# Editing a nanobody against an HTH cro/C1-type domain

The surface this nanobody covered in the models was a largely hydrophobic patch between two helices, flanked by a lysine-bearing loop on one side and an acidic loop on the other. It belongs to an HTH cro/C1-type domain-containing protein, and the sequence used may be just one domain of it. All structures and all gains or losses in binding were computed, and none was checked by experiment.

Target: MNDLAQKIGHAIRTCRVDQKITQEKLALLCNIDRSYLGRIERGEVNITVLKLYEIAHMLEVEPQTLLPKA

Starting nanobody: QVQLQESGGGLVQAGGSLRLSCAASGRDANIIIYGWFRQAPGKEREFVTAISGRRGYRNYADSVKGRFTISRDNAKNTAYLQMNSLKPEDTAVYYCAGLDVGKSSGSHGTLYWGQGTQVTVSS

Computed backbone of the complex, before any changes:
Amino acid sequence: MNDLAQKIGHAIRTCRVDQKITQEKLALLCNIDRSYLGRIERGEVNITVLKLYEIAHMLEVEPQTLLPKA
Amino acid sequence: QVQLQESGGGLVQAGGSLRLSCAASGRDANIIIYGWFRQAPGKEREFVTAISGRRGYRNYADSVKGRFTISRDNAKNTAYLQMNSLKPEDTAVYYCAGLDVGKSSGSHGTLYWGQGTQVTVSS
């Protein structure tokens, strides 16, 4: 569980940084708390699938690319 | 430099509709996300909606879901906000925001803001 959350959070962070978006700007445009996005990226949150899809779509990636191999 | 210009604000009766526009200009602009925010007197600026670039994914604040629709026309570098079923509590200055990642944006994108357009909904 913690390892999975860390892998998903890392994938989100990598995608965001690759697109030149700071945490503050992504959080603002996704209408989520910046500190909550920070916790997601550090793997400190058990993110829901719906929230993962929202973030992936705003980052313009397929949601499945943010999931590690099972 | 990217510039954003809002238009379409005004006075409307409750239950009415307005359509806001946000035109982006500037050499090498590449707006990947447009957003609309609003600020009522004495309150902090709040999120209304955003739309991503290529896929057109839309996100809405709960207070406007079903009543407001964001769209964009990439050929015109313009975002739109269709506001239906307006309520007095929608009264605010509406600001367009655009996240630019064009070639001149450096190591991270730049968030540009428009000047704001007033929307007033009378009861």

Numbering runs sequentially along each chain and follows no antibody scheme. Target residues are labeled as such, and all others belong to the nanobody. Each design was made from, and compared with, the best one so far, called the reference.

At the start, Ile33 of CDR1, Leu99 of CDR3 and framework Phe37 and Trp113 covered the patch formed by target Ile21, Leu28, Leu29 and Met58. CDR2 faced target His57, Glu60 and Glu62, while CDR3 ran past target Lys20 and Lys25.

## The CDR3 and CDR2 flanks

Ser107→Arg was predicted to be neutral. Both side chains only grazed target Lys20, so the added positive charge probably pointed into solvent. The backbone hydrogen bond from Gly106 to that lysine disappeared at no evident cost.

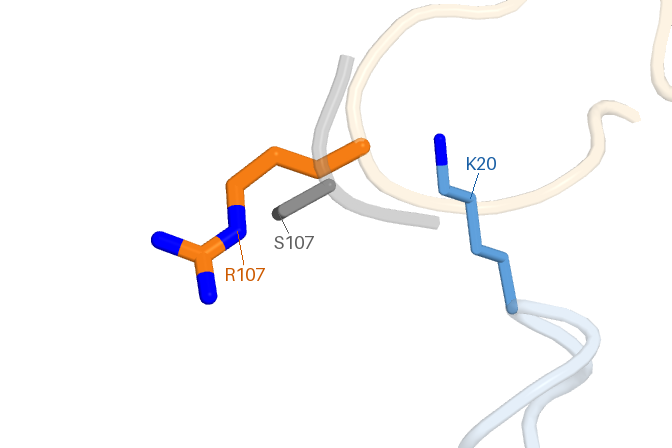
Ser107→Arg near target Lys20, with the old side chain gray, the new one orange and target residues blue, as in all the close-ups. The close-ups each come from a single predicted structure, whose polar contacts are dashed; the description keeps to bonds found in a majority of the models.

Tyr57→Thr was disfavored by the calculation. The CDR2 tyrosine had lain across target Glu54, His57 and Met58, whereas threonine reached only the histidine, and the Gly106 hydrogen bond was lost too. A short, branched side chain was probably a poor substitute for a broad ring against this helix.

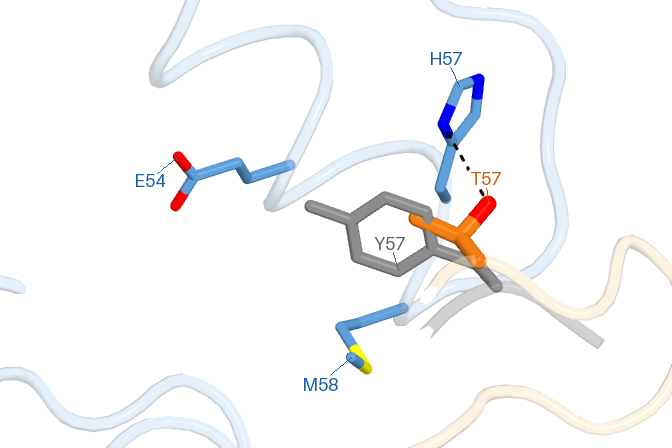
Tyr57→Thr with target Glu54, His57 and Met58.

With Ser107→Phe, the ranking stayed about the same. Like serine, the ring merely brushed target Lys20, apparently finding no hydrophobic surface to cover.

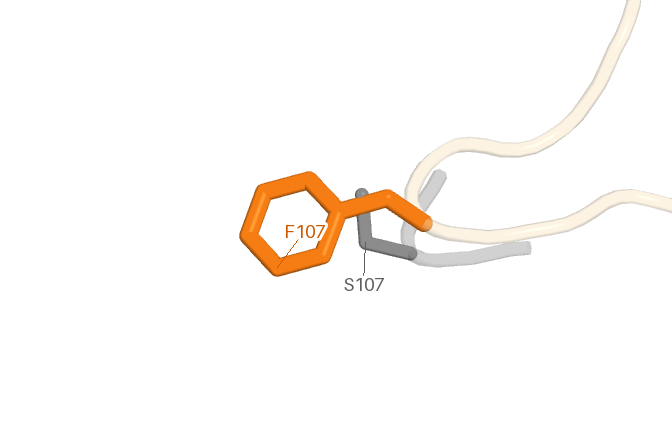
Ser107→Phe, with no target residue near enough to be drawn.

Arg55→His/Val101→His/Ser107→Gln/Gly109→Asp was also computed to be neutral. His55 traded the salt bridge to target Glu62 for a hydrogen bond and rested on target His57. His101 lay against target Gln19 and Ile21, where valine had only skimmed the glutamine, and the nearby CDR3 backbone gained hydrogen bonds to target Gln19. Gln107 stayed peripheral.

Asp109 kept glycine's backbone bonds to target Lys20 and Lys25, adding hydrogen bonds to target Thr22 and a salt bridge to target Lys25, while Ile32 lost touch with target Ile21. The richer contacts did not explain the flat result, though the cost of stripping water from polar groups may have offset them. The starting design remained the reference.

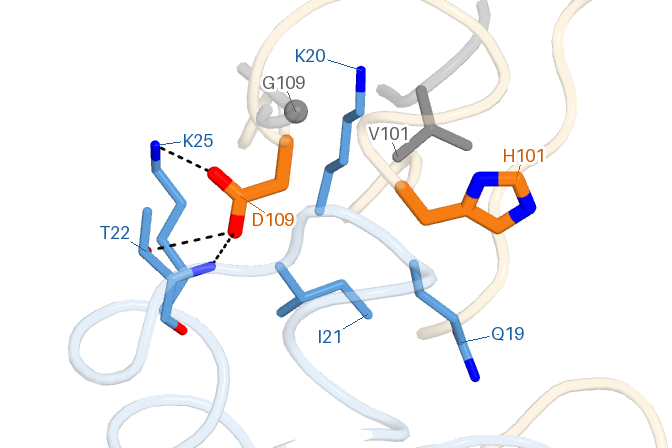
Gly109→Asp and Val101→His with target Gln19, Lys20, Ile21, Thr22 and Lys25.

## The hydrophobic center and its borders

Leu111→Phe ranked worse. This CDR3 leucine had rested against target Lys25, and the ring extended that contact to target Leu29. However, Leu99 came off target Leu29 and Ser52 off target Met58, suggesting that the extra bulk displaced existing packing.

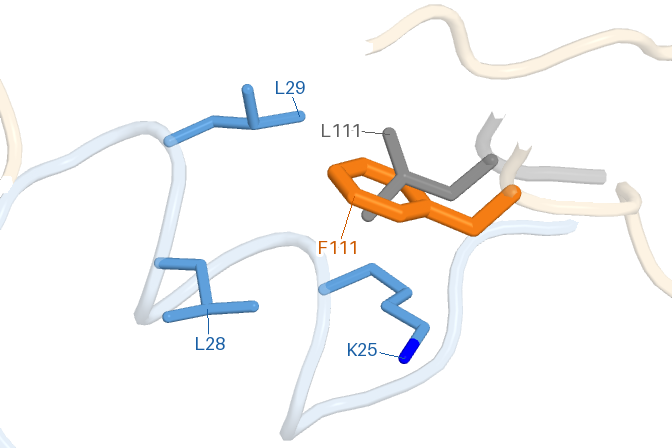
Leu111→Phe with target Lys25, Leu28 and Leu29.

Ser52→Asn/Tyr57→Asn was predicted to be deleterious. The nanobody settled into a different pose. Ser52 had touched target Met58 and hydrogen-bonded to target Glu60, but Asn52 held no lasting contact, and Asn57 left the tyrosine's helix site to graze target Asn31. CDR2 seemed to have lost its footing, although neither edit could be blamed alone.

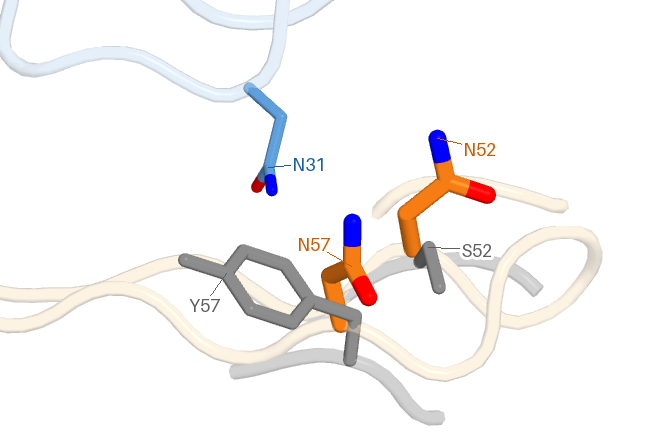
Tyr57→Asn and Ser52→Asn with target Asn31, the old binder overlaid on the new pose.

The calculation disfavored Ile33→Phe/Leu99→Met. Phe33 retained isoleucine's contacts with target Leu29 and Met58 and also reached target Ile21, but Met99 left target Ile21 and Leu29 for target Lys25. Ala50 and Asn59 picked up contacts with target Leu29, while Ile32 lost target Ile21 and Tyr57 lost target Glu54 and Met58. Both edits were hydrophobic, so the reshuffling suggested that shape mattered here as well as greasiness.

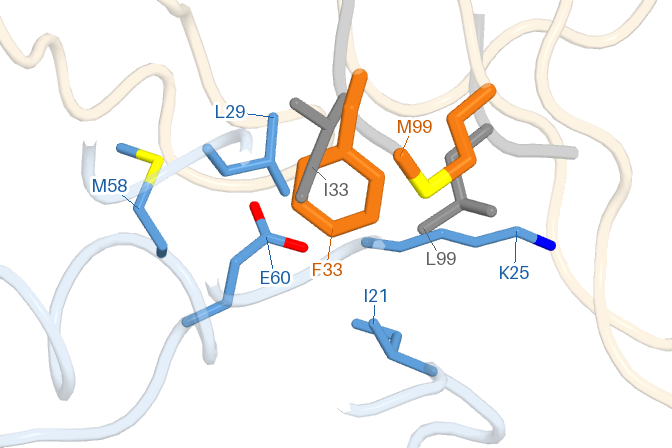
Ile33→Phe and Leu99→Met with target Ile21, Lys25, Leu29, Met58 and Glu60.

Tyr57→Met/Gly109→Leu ranked far worse. Methionine, like threonine before it, touched only target His57. Leu109 preserved the backbone hydrogen bonds and leaned on target Lys20, but the Ile32 contact with target Ile21, the Ser52 contact with target Met58 and the Gly106 hydrogen bond all went. Removing the tyrosine plausibly contributed, while the leucine's share could not be separated.

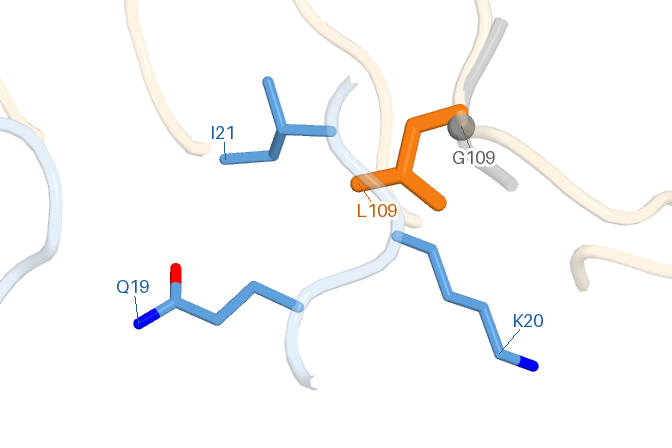
Gly109→Leu with target Gln19, Lys20 and Ile21.

Ser52→Leu/Arg55→Glu/Leu99→Tyr/Gly109→Ser was computed to be strongly unfavorable. No reliable pose emerged, so the new contacts could not be read. On chemical grounds, Leu52 removed the hydroxyl that had bonded to target Glu60, Glu55 replaced the salt bridge to target Glu62 with like charges, and Tyr99 brought a large ring into the hydrophobic center. Any of these might have mattered, and the effect of Ser109 was unknown.

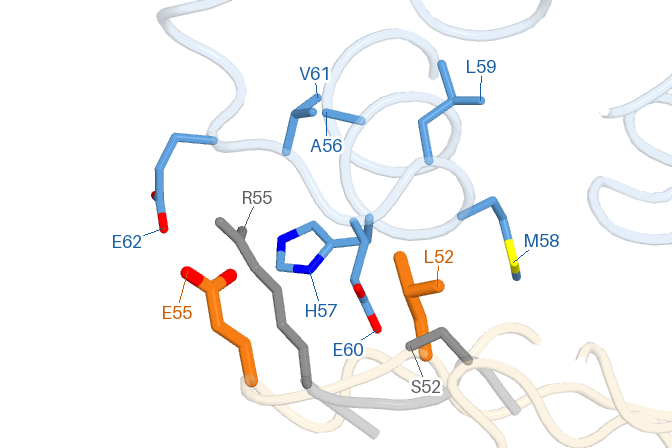
Ser52→Leu and Arg55→Glu with the target stretch from Ala56 to Glu62.

## The CDR3 loop and the base of CDR2

Gly109→Ala was predicted to be beneficial and became the reference. Alanine kept the backbone hydrogen bonds to target Lys20 and Lys25 and set its methyl group against target Ile21. Leu99 gained a contact with target Lys25, while Ile32, Ser52 and Gly106 lost their holds on target Ile21, Met58 and Lys20, respectively. The methyl probably filled a small gap, and it may also have stiffened the loop, since alanine allows fewer backbone conformations than glycine.

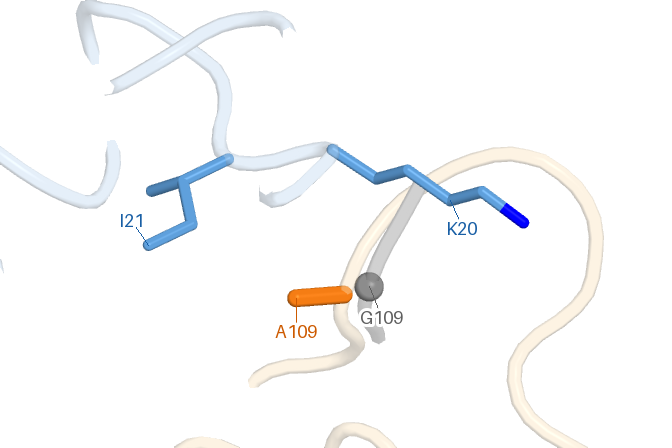
Gly109→Ala with target Lys20 and Ile21.

Ser104→Asp left the ranking essentially unchanged. Neither residue made a persistent contact with the target, so a negative charge at this point in CDR3 had no evident partner.

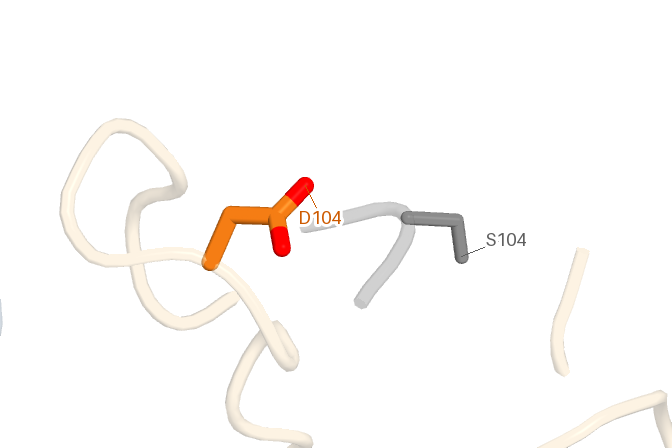
Ser104→Asp, the old binder overlaid on the new pose, with no target residue near enough to be drawn.

Ser52→Thr/His108→Glu was favored by the calculation and was carried forward. In the reference, Ser52 had only skimmed target His57 and Glu60. Threonine sat against target Met58 and Glu60 and restored the hydrogen bond to the glutamate, a good match for a side chain bearing both a methyl and a hydroxyl.

Glu108 replaced histidine's glancing contacts with packing on target Thr22 and a salt bridge to target Lys25. Meanwhile, a backbone bond to target Glu60 shifted from Gly53 to Arg55, and Tyr57 lost target Glu54. Both edits made chemical sense, but neither was tested alone.

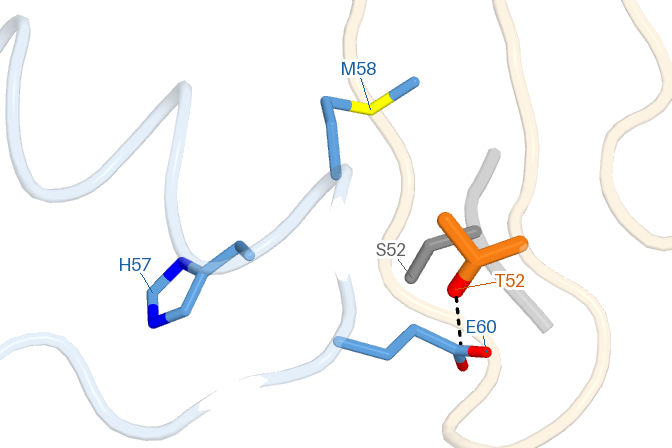
Ser52→Thr with target His57, Met58 and Glu60.

## Across the patch to the acidic loop

Ile33→Asn/Arg55→Phe was predicted to be strongly deleterious. Asn33 kept target Met58 but lost target Leu29, placing a polar amide on a hydrophobic surface. Phe55 made no stable contact, giving up arginine's backbone bond to target Glu60 and its salt bridge to target Glu62. Thr52 and Arg54 lost hydrogen bonds to target Glu60 as well. New contacts, including those from Tyr57 and Asn59 to target Glu54, evidently did not compensate.

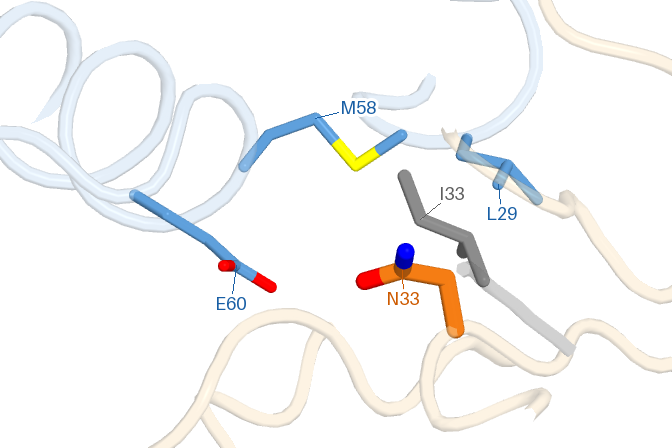
Ile33→Asn with target Leu29, Met58 and Glu60.

Tyr57→Arg/Leu111→Tyr also ranked far worse. The model gave no trustworthy pose in which to follow the former contacts of Tyr57 with target His57 and Met58, or of Leu111 with target Lys25. The result did echo the earlier single edits, in which removing the ring at 57 and adding one at 111 were each disfavored.

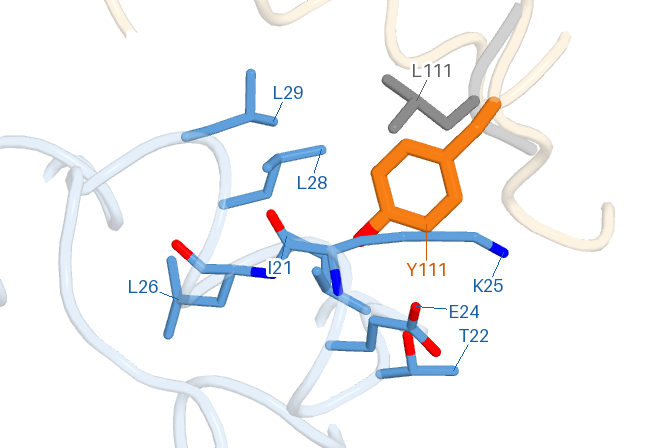
Leu111→Tyr with target Ile21, Lys25, Leu28, Leu29 and their neighbors, the variant overlaid on the earlier design's pose.

Ile32→Val/Gly53→Thr/Arg54→Lys/Ser107→Asp was computed to be favorable and became the reference. Val32 grazed target Glu60 where isoleucine had grazed target Ile21, and positions 53 and 107 remained marginal. Lys54 kept arginine's packing and backbone hydrogen bond with target Glu60 but dropped a further bond to that residue's backbone.

These contacts did not account for the gain. Asp107 might have complemented the nearby target Lys20, but no salt bridge formed. Tyr57 also lost target Met58, so the tyrosine's value probably did not rest solely on its original reach.

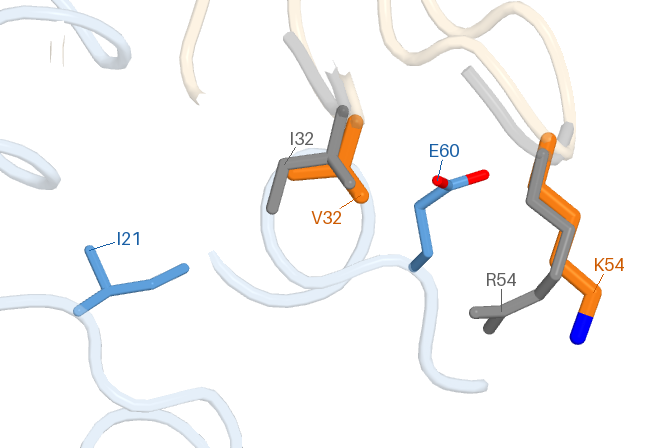
Arg54→Lys and Ile32→Val with target Ile21 and Glu60.

Thr52→Ile was strongly disfavored. Isoleucine still touched target Met58 and Glu60 and added target His57, but it had no hydroxyl to bond with the glutamate. Lys54 lost its hold on target Glu60, and Phe37 came off target Leu29. As a single edit, this was the clearest sign that position 52 needed a small hydroxyl-bearing residue, although the missing bond and the added bulk could both have contributed.

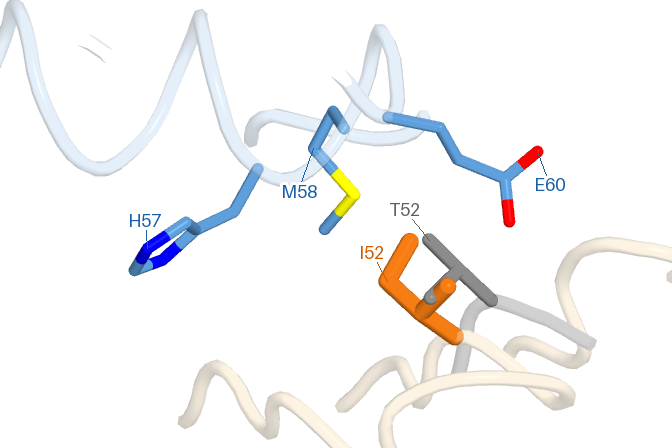
Thr52→Ile with target His57, Met58 and Glu60.

Arg55→Ile was predicted to be neutral and was not kept. The salt bridge to target Glu62 vanished, but the backbone bond to target Glu60 survived, isoleucine nestled against target His57 and Glu60, and Tyr57 regained target Met58. Packing apparently could stand in for the ion pair, so losing that pair was unlikely to be the whole reason for the earlier declines with Glu55 or Phe55.

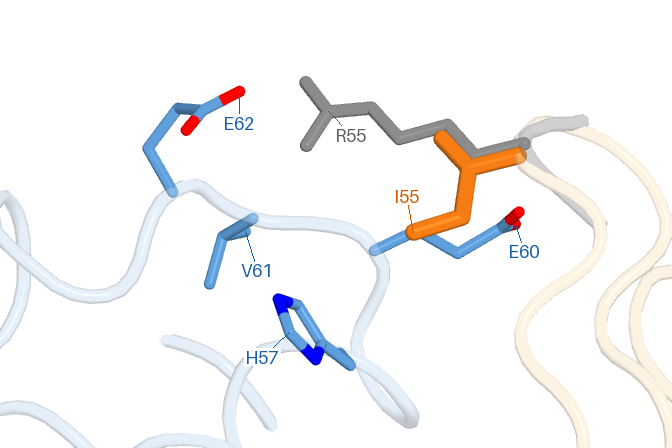
Arg55→Ile with target His57, Glu60, Val61 and Glu62.

## What this target wants from a binder

The best design carried Ile32→Val/Ser52→Thr/Gly53→Thr/Arg54→Lys/Ser107→Asp/His108→Glu/Gly109→Ala. It ranked far better than the start, and its interface was modeled with confidence.

Final nanobody: QVQLQESGGGLVQAGGSLRLSCAASGRDANIVIYGWFRQAPGKEREFVTAITTKRGYRNYADSVKGRFTISRDNAKNTAYLQMNSLKPEDTAVYYCAGLDVGKSSGDEATLYWGQGTQVTVSS

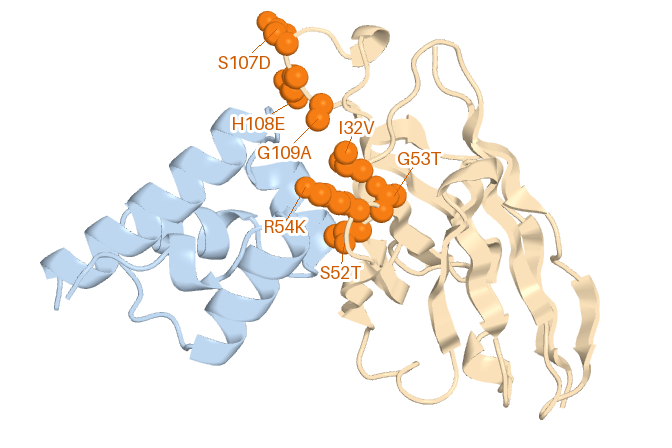
The whole final complex, with the target pale blue, the binder pale orange and the side chains that differ from the start as orange spheres.

The predictions favored a snug hydrophobic center, with aliphatic Ile33 and Leu99 covering target Ile21, Leu29 and Met58, and Leu111 against target Lys25. Framework Phe37, Phe47 and Trp113 covered the target stretch from Leu28 to Asn31, and Asn59 bonded to the backbone of target Cys30, but these four were never varied.

In CDR2, the calculations favored a small hydroxyl residue at 52 facing target Glu60, backed by main-chain hydrogen bonds from 54 and 55, and tyrosine at 57 against target His57. In CDR3, they favored alanine at 109, with its methyl on target Ile21 and its backbone bonded to target Lys20 and Lys25. Glutamate at 108 suited target Lys25, though its gain was shared with Thr52. Positions 104 and 107 tolerated change, and the salt bridge from 55 was replaceable.

The predictions argued against aromatic bulk at 111, replacing Tyr57, and larger side chains without a hydroxyl at 52. On the weaker evidence of combined edits, they also discouraged a polar residue at 33 and bulkier or differently shaped residues at 33 and 99.